# Reading a nanobody interface with acyl carrier protein, swap by swap

The target is acyl carrier protein from Pseudomonas: MSSIMETVKGMLAKQLDMAEKDIKPESTVLSLGADSLDSVEFIMLIENAFNIEIQEEEIKQFRTVQNIVDYVSKSKN

The starting binder is a nanobody, numbered sequentially like the target: EVQLVESGGGVVQPGGSLRLSCAASGFTSNRYLMYWYRQAAGIERELIASIYLTSLTSYVDSVKGRFTISRDNSENTMYLQMNSLRAEDTGLYYCAALPPVRGTGTLETYWGQGTLVTVSS

The two are predicted to dock like this:
Amino acid sequence: MSSIMETVKGMLAKQLDMAEKDIKPESTVLSLGADSLDSVEFIMLIENAFNIEIQEEEIKQFRTVQNIVDYVSKSKN
Amino acid sequence: EVQLVESGGGVVQPGGSLRLSCAASGFTSNRYLMYWYRQAAGIERELIASIYLTSLTSYVDSVKGRFTISRDNSENTMYLQMNSLRAEDTGLYYCAALPPVRGTGTLETYWGQGTLVTVSS
């Protein structure tokens, strides 16, 4: 069980006011109905929750929930 | 303590330009989201632009192509360049910031006092 994936999905569900079960690893933030402001706020929330600083060029490359989870997992080392 | 101070407002003719500044202090890092909002008389305050870091920007449709948000991280100052101003851009312009909160703490938005922009012929 991935606590990182569950945490990220929970945060995104809360921000978009949707059911966590409707968020899949391959979901893009845009496909879930978020606008560009929601996307930027979500990245900041991820940085805060996991106590990491994501470089600007890395942020621009994220597309899916899985991409975010993979980055966070790698950053813990 | 966190402080946000807007400046640069004034009176300008339609088609003119203004540059607003927001000086931020009291933050422990440059990892905070900053916004410009505006409020016309009798209307709720509306978000018009946001910036995270140096280039992660967003705009509402009504200002796209006319307004440019930017940020100088070394001075903790955010700017709004407003071009092709219209009478409907008249209002009180606020900067706002959402600082990081480590862990599960509560996010809280900080507001400036506002700077007045009047576009009149």

Every structure and outcome here comes from computation rather than measurement.

## Y52L, L56Y, P99Y and R102S

In the binder's CDR2 loop, Tyr52 rests on target Val40, Met44 and Glu47, hydrogen-bonding to the last, while Leu56 meets target Glu56, Ile59 and Lys60. In CDR3, Pro99 and Arg102 only graze the target. Is binding preserved in the Y52L, L56Y, P99Y and R102S variant?

No, it is predicted to be reduced. No reliable bound structure emerges, and although losing the Tyr52 hydrogen bond is a plausible cause, any of the swaps could contribute. The starting design remains the baseline.

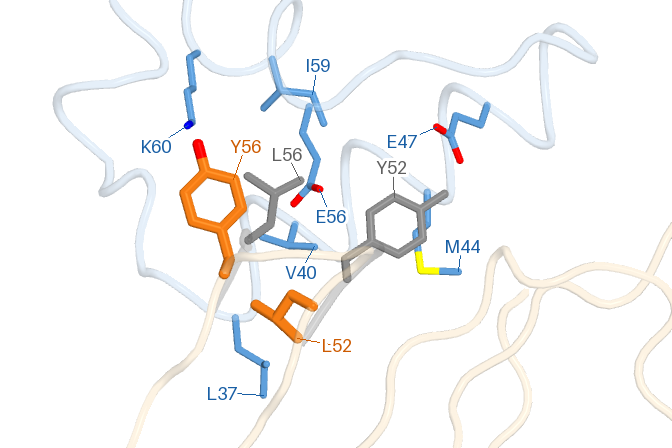
Y52L and L56Y near target Met44, Glu47 and Ile59, with old side chains gray, new ones orange and target residues blue. Each close-up shows one of several predicted models, with close polar atoms joined by dashes; only those that persist from model to model count as bonds in the text.

## Y52P and L53K

Binder Tyr52 covers target Val40, Met44 and Glu47, and its neighbor Leu53 leans on target Glu56. After Y52P and L53K, does the nanobody bind more or less avidly?

Far less avidly, the prediction suggests, with no dependable pose. Proline cannot supply tyrosine's reach or hydroxyl and may distort the loop, which could outweigh any attraction between lysine and the glutamate. The baseline stands.

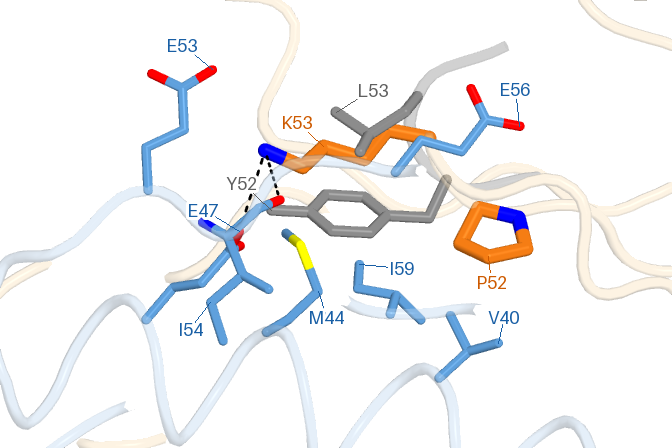
Y52P and L53K beside target Val40, Met44, Glu47 and Glu56.

## L98M and R102Y

In CDR3, Leu98 lies against target Met44, and Arg102 brushes target Asn48 and Asn51. Would you classify binding after L98M and R102Y as increased, decreased or unchanged?

About unchanged, as computed. Met98 keeps the Met44 contact, as one might expect of a similarly sized nonpolar residue, and Tyr102 settles against Asn51. Binder Ser58 trades its hydrogen bond to target Ser36 for simple contact. Neither swap is kept.

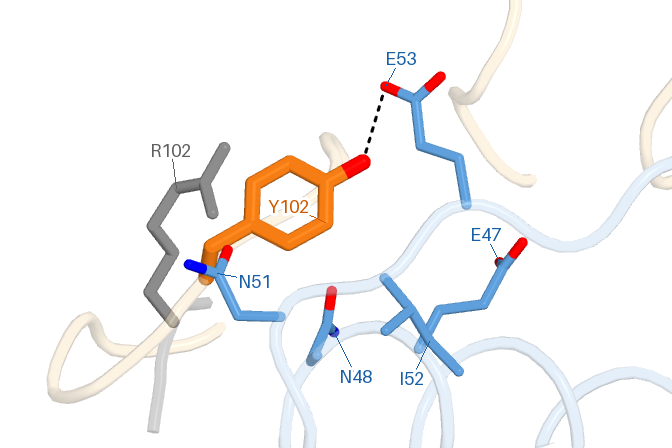
R102Y near target Asn48 and Asn51.

## P99A and L107H

Also in CDR3, Pro99 skims target Met44 and Leu107 sits on target Leu45. With P99A and L107H, is binding tightened or loosened?

Tightened, by the look of the model, and this variant becomes the baseline. His107 still meets Leu45, while Ala99 makes no lasting contact. The gains lie elsewhere: binder Arg31, Leu98 and Pro100 add packing against target Glu47, Glu41 and Met44, respectively. Removing a rigid proline may let the loop settle, though the swaps cannot be separated.

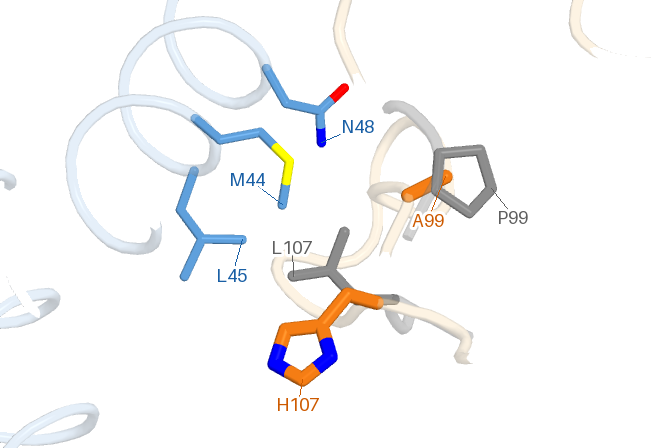
P99A and L107H with target Met44, Leu45 and Asn48.

## T54H and L98V

Thr54 in CDR2 hydrogen-bonds to target Glu56 through both backbone and side chain, and binder Leu98 touches target Glu41 and Met44. Would you estimate that T54H and L98V improve, impair or maintain binding?

They likely maintain it, according to the prediction. His54 keeps only the backbone bond, and the shorter Val98 scarcely reaches Met44, suggesting that the lost side-chain contacts are dispensable. The baseline is unchanged.

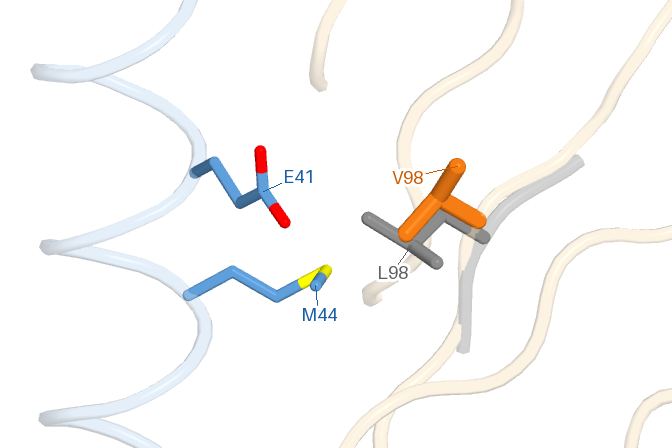
L98V beside target Glu41 and Met44.

## Y35A and L56Y

Tyr35 in CDR1 lies on target Leu37 and hydrogen-bonds to target Glu41. Binder Leu56 meets target Glu56, Ile59 and Lys60. What's the binding outcome of Y35A and L56Y?

A predicted reduction, so both are dropped. Ala35 loses steady contact, and Tyr56 shifts to target Val40, Ile43 and Ile59. Binder Leu98 also loses its packing. New hydrogen bonds from binder Val101 and His107 apparently cannot make up for these disturbances.

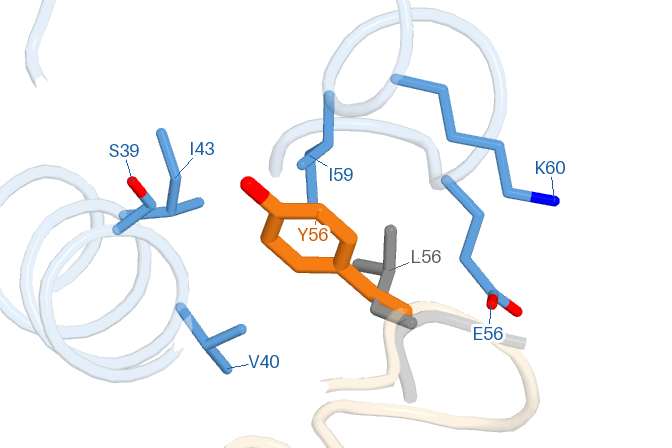
L56Y among target Val40, Ile43, Glu56, Ile59 and Lys60.

## R31I and T54A

Arg31 in CDR1 forms salt bridges with target Glu47 and Glu53 and hydrogen-bonds to the backbone of target Ile54. Binder Thr54 bonds to target Glu56. Is binding preserved with R31I and T54A?

No, predicted binding falls sharply, without a trustworthy pose, and the baseline holds. Since position 54 tolerates histidine in an earlier variant, suspicion falls mainly on isoleucine, which cannot offer arginine's charge or side-chain hydrogen bonds.

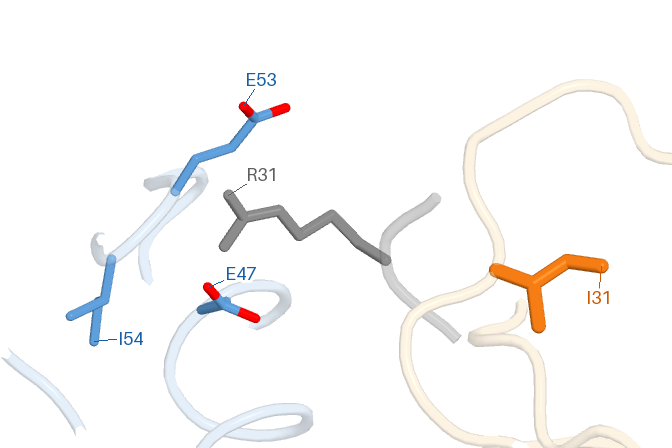
R31I laid onto the earlier design's pose, near target Glu47, Glu53 and Ile54.

## R31Y, L33I, Y35F and L56E

In CDR1, Arg31 pairs with target glutamates, Leu33 covers target Val40, Glu41 and Met44, and Tyr35 reaches target Leu37 and Glu41. Binder Leu56 adjoins target Glu56. After R31Y, L33I, Y35F and L56E, is binding more or less avid?

Much less avid, it seems from the computation, which cannot place the binder reliably. Removing a positive charge while adding a negative one probably suits this acidic surface poorly. Nothing carries forward.

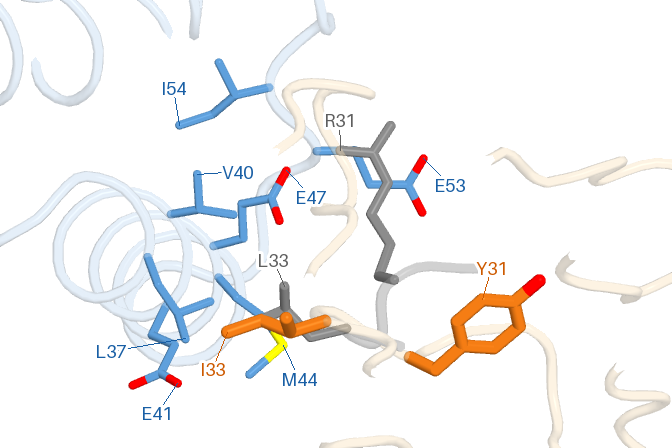
R31Y and L33I overlaid on the earlier pose, with target Val40, Met44, Glu47 and Glu53.

## S55R and L56R

Ser55 in CDR2 hydrogen-bonds to target Glu56 and Lys60, and binder Leu56 rests against both and target Ile59. Do S55R and L56R leave binding increased, decreased or unchanged?

Greatly decreased in the prediction, with no convincing complex, so the baseline stays. An acidic target need not welcome positive charge everywhere: these long arginines may crowd the site or repel Lys60.

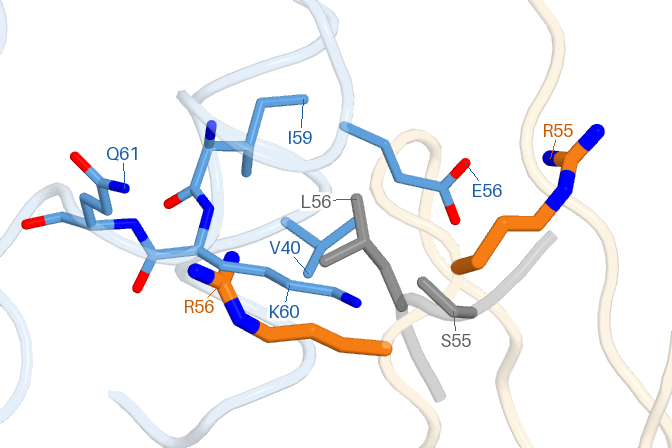
S55R and L56R overlaid on the earlier pose, beside target Glu56, Ile59 and Lys60.

## L33Y and S55I

Binder Leu33 sits over target Val40, Glu41 and Met44, while binder Ser55 bonds to target Glu56 and Lys60. With L33Y and S55I, is binding tightened or loosened?

Loosened considerably, as modelled, and both are discarded. Tyr33 keeps those neighbors and adds hydrogen bonds to the target backbone at Val40 and Phe42. Ile55 touches target Ile59 and Lys60 but loses serine's bonds, and binder Arg31 loses its salt bridge to target Glu53. The new contacts seem to cost more valuable ones.

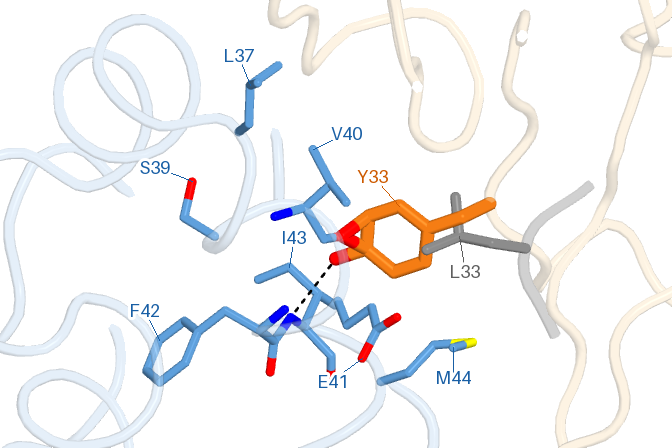
L33Y against target Val40, Glu41, Phe42 and Met44.

## S50G, Y52F, L56E and R102G

Binder Ser50 and Arg102 lightly touch target Leu37 and Asn48, respectively. Binder Tyr52 bonds to target Glu47, and Leu56 lies against target Glu56, Ile59 and Lys60. Should S50G, Y52F, L56E and R102G improve, impair or maintain binding?

They are expected to impair it severely, and the baseline remains. With no credible pose, the reasons are conjecture: phenylalanine lacks the hydroxyl for Glu47, and the new glutamate may repel the target's Glu56.

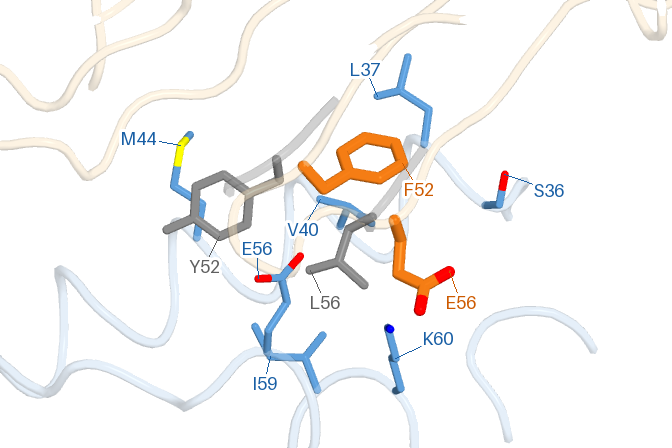
Y52F and L56E overlaid on the earlier pose, near target Val40, Met44, Glu56 and Lys60.

## L98S, P100V, R102P and G105N

Along CDR3, Leu98 contacts target Glu41 and Met44, Pro100 contacts target Met44 and Asn48, Arg102 grazes that asparagine, and Gly105 has no stable partner. What's the binding outcome of L98S, P100V, R102P and G105N?

A predicted improvement, making this the new baseline. Val100 spans target Met44, Leu45 and Asn48, while Ser98, Pro102 and Asn105 make only glancing contacts. Binder Leu33 gains target Leu37, and binder His107 gains target Glu41. Better coverage of the helix's nonpolar side chains may explain the gain, but credit belongs to the set.

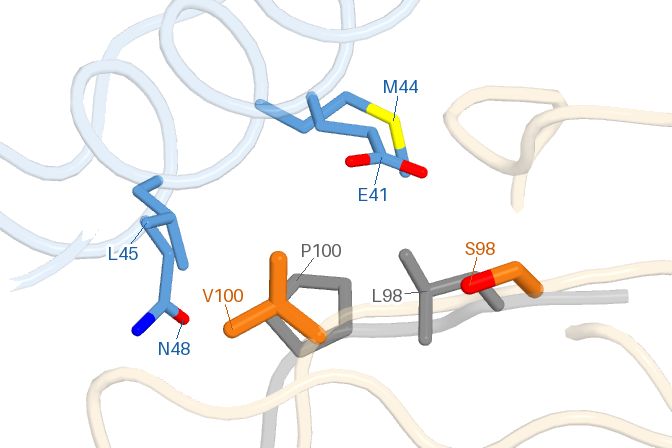
P100V and L98S with target Glu41, Met44, Leu45 and Asn48.

## S50A, L53I, L56F and S58Q

In CDR2, Ser50 skims target Leu37 and Ser58 skims target Ser36. Binder Leu53 and Leu56 meet target Glu56, with Leu56 also on target Ile59 and Lys60. Is binding preserved with S50A, L53I, L56F and S58Q?

No, computed binding is reduced, and the swaps are set aside. Ala50 and Gln58 reach Leu37, Gln58 bonds to Ser36, Ile53 keeps Glu56, and Phe56 extends to target Val40. Binder Leu33 and His107 lose some packing, but the contacts do not clearly explain the decline.

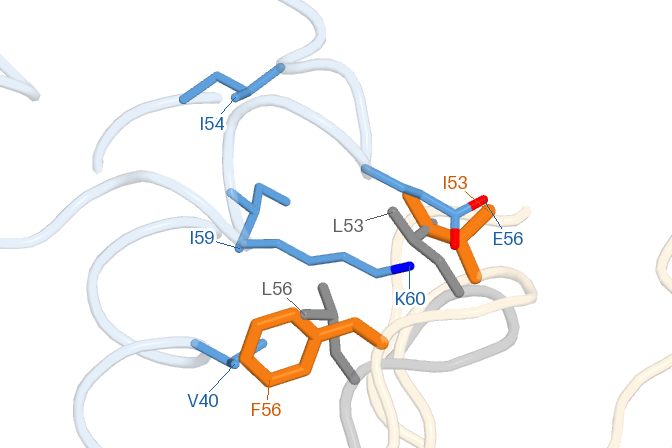
L56F and L53I near target Val40, Glu56, Ile59 and Lys60.

## R31W and N105I

Binder Arg31 bridges target Glu47 and Glu53, while binder Asn105 brushes target Met11 and Leu45. After R31W and N105I, does the nanobody bind more or less avidly?

Far less avidly, by prediction, and its placement becomes uncertain. Tryptophan is large but uncharged, so lost salt bridges are the likeliest cause. The baseline is retained.

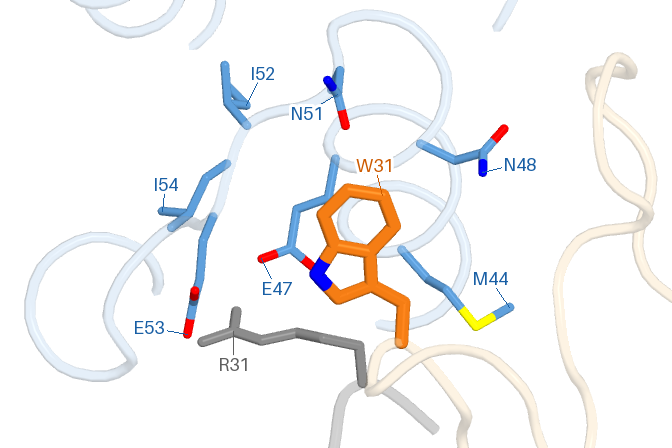
R31W near target Glu47, Glu53 and Ile54.

## Y35F and N105G

In this baseline, binder Tyr35 rests on target Leu37 without its earlier hydrogen bond, and binder Asn105 just reaches target Met11 and Leu45. How would you classify binding with Y35F and N105G: increased, decreased or unchanged?

Essentially unchanged in the model, so neither is adopted. Phe35 keeps the Leu37 contact, and Gly105 grazes target Leu45 and Asn48. Alongside the Y35A variant, this suggests that the ring matters more than its hydroxyl.

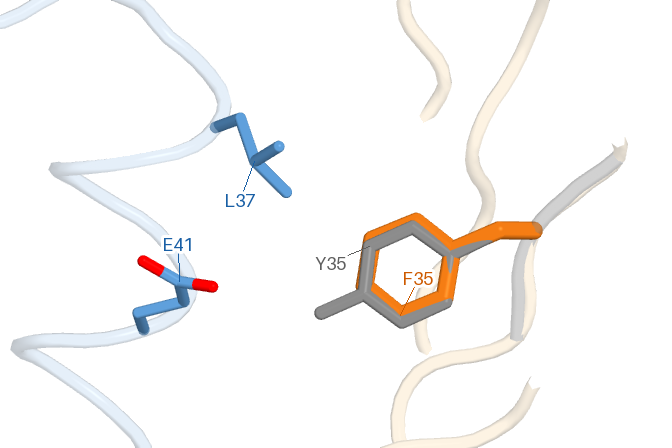
Y35F beside target Leu37 and Glu41.

## R31L, L53N, S55M and L56V

Binder Arg31 holds target Glu47 and Glu53, while binder Leu53, Ser55 and Leu56 cluster around target Glu56. With R31L, L53N, S55M and L56V, is binding tightened or loosened?

Greatly loosened, going by the prediction, with no well-defined complex. Giving up both arginine's charge and serine's hydroxyl probably weakens separate anchors at once. The baseline stays.

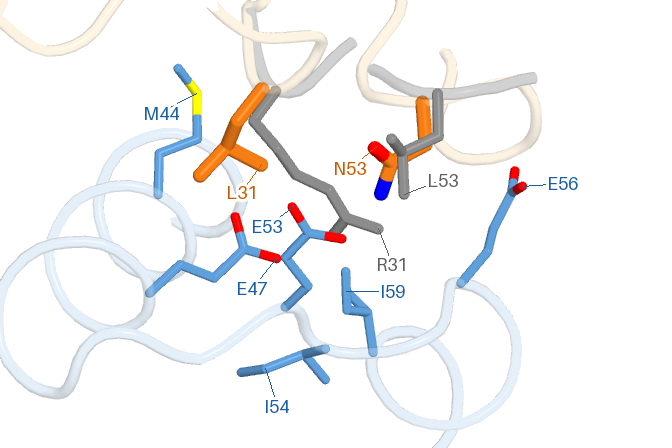
R31L and L53N overlaid on the earlier pose, with target Glu47, Glu53 and Glu56.

## S29N and G103E

Ser29 in CDR1 has no persistent target contact, and Gly103 in CDR3 only skims target Asn48. Would you expect S29N and G103E to improve, impair or maintain binding?

They likely improve it, as computed, and both join the baseline. Neither new residue holds the target steadily. Instead, the backbone of binder Pro102 bonds to Asn48, and binder Asn105 bonds there too while settling on target Leu45. The effect may be indirect, through the shape of CDR3.

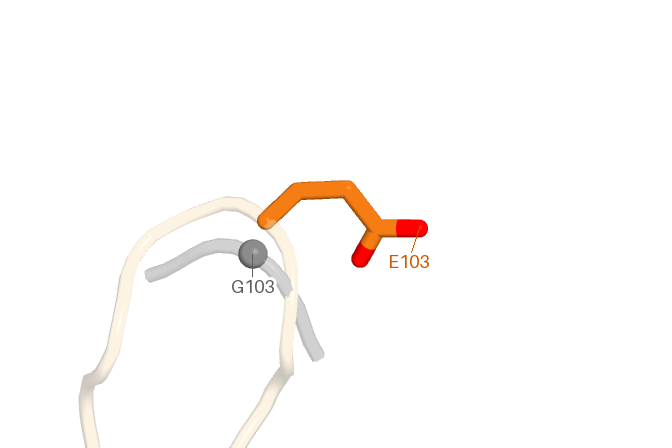
G103E, with no target residue close enough to draw.

## R31L and S98M

Binder Arg31 forms a salt bridge with target Glu47, touches target Glu53 and bonds to the backbone of target Ile54. Binder Ser98 scarcely reaches target Met44. What's the binding outcome of R31L and S98M?

A large predicted reduction, so neither is kept. Leu31 has no stable contact, Met98 meets target Glu41, and binder His107 loses Met44. Because methionine at 98 is tolerated in an earlier variant, losing arginine is the more probable cause.

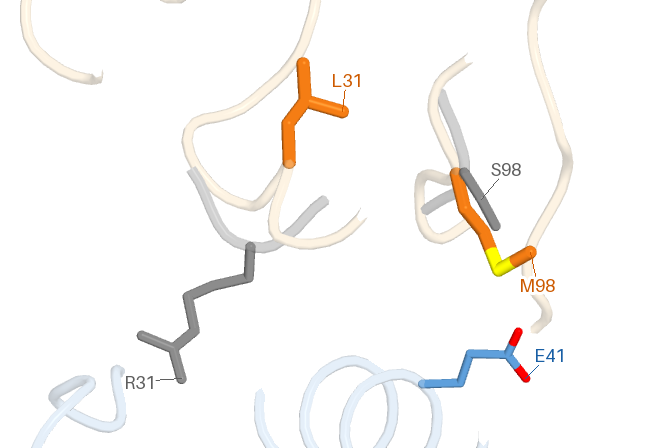
R31L and S98M with target Glu41, the old binder laid onto the new pose.

## What the predictions favor

The best design carries S29N, L98S, P99A, P100V, R102P, G103E, G105N and L107H: EVQLVESGGGVVQPGGSLRLSCAASGFTNNRYLMYWYRQAAGIERELIASIYLTSLTSYVDSVKGRFTISRDNSENTMYLQMNSLRAEDTGLYYCAASAVVPETNTHETYWGQGTLVTVSS

Its predicted binding is far better than the starting design's, with moderate confidence in the modelled interface.

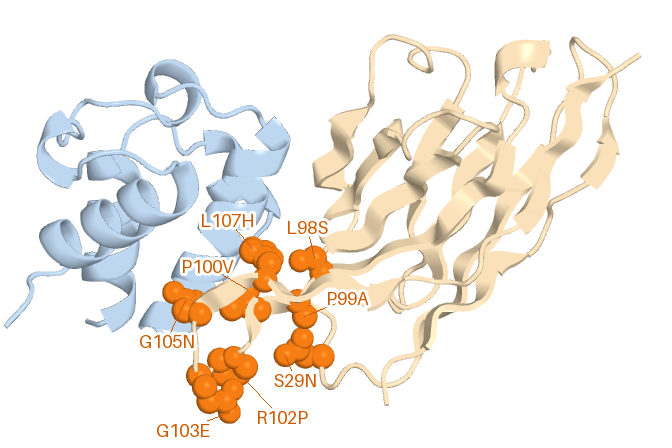
The whole final complex, with the target pale blue, the binder pale orange and side chains that differ from the start as orange spheres.

The predictions favor a binder that covers the target's nonpolar Leu37, Val40, Met44 and Leu45 while giving the surrounding glutamates polar partners. In CDR1, that means arginine at 31 for target Glu47 and Glu53; every variant replacing it fares far worse. Leucine suits position 33, and an aromatic ring suits 35.

In CDR2, they favor tyrosine at 52 to combine packing with a bond to target Glu47, a small hydrogen-bonding serine at 55 for target Glu56 and Lys60, and leucine at 56 against target Ile59. CDR3 has more room for change. Position 98 accepts several side chains, while the favored loop sets Val100 and His107 against target Met44 and Leu45 and offers hydrogen bonds to target Asn48.

Because the swaps come in groups, these preferences are inferences. Within that limit, the predictions argue against removing the charge at binder position 31, replacing Tyr52, adding bulk at 33 or 55, and placing charged or aromatic side chains at 56.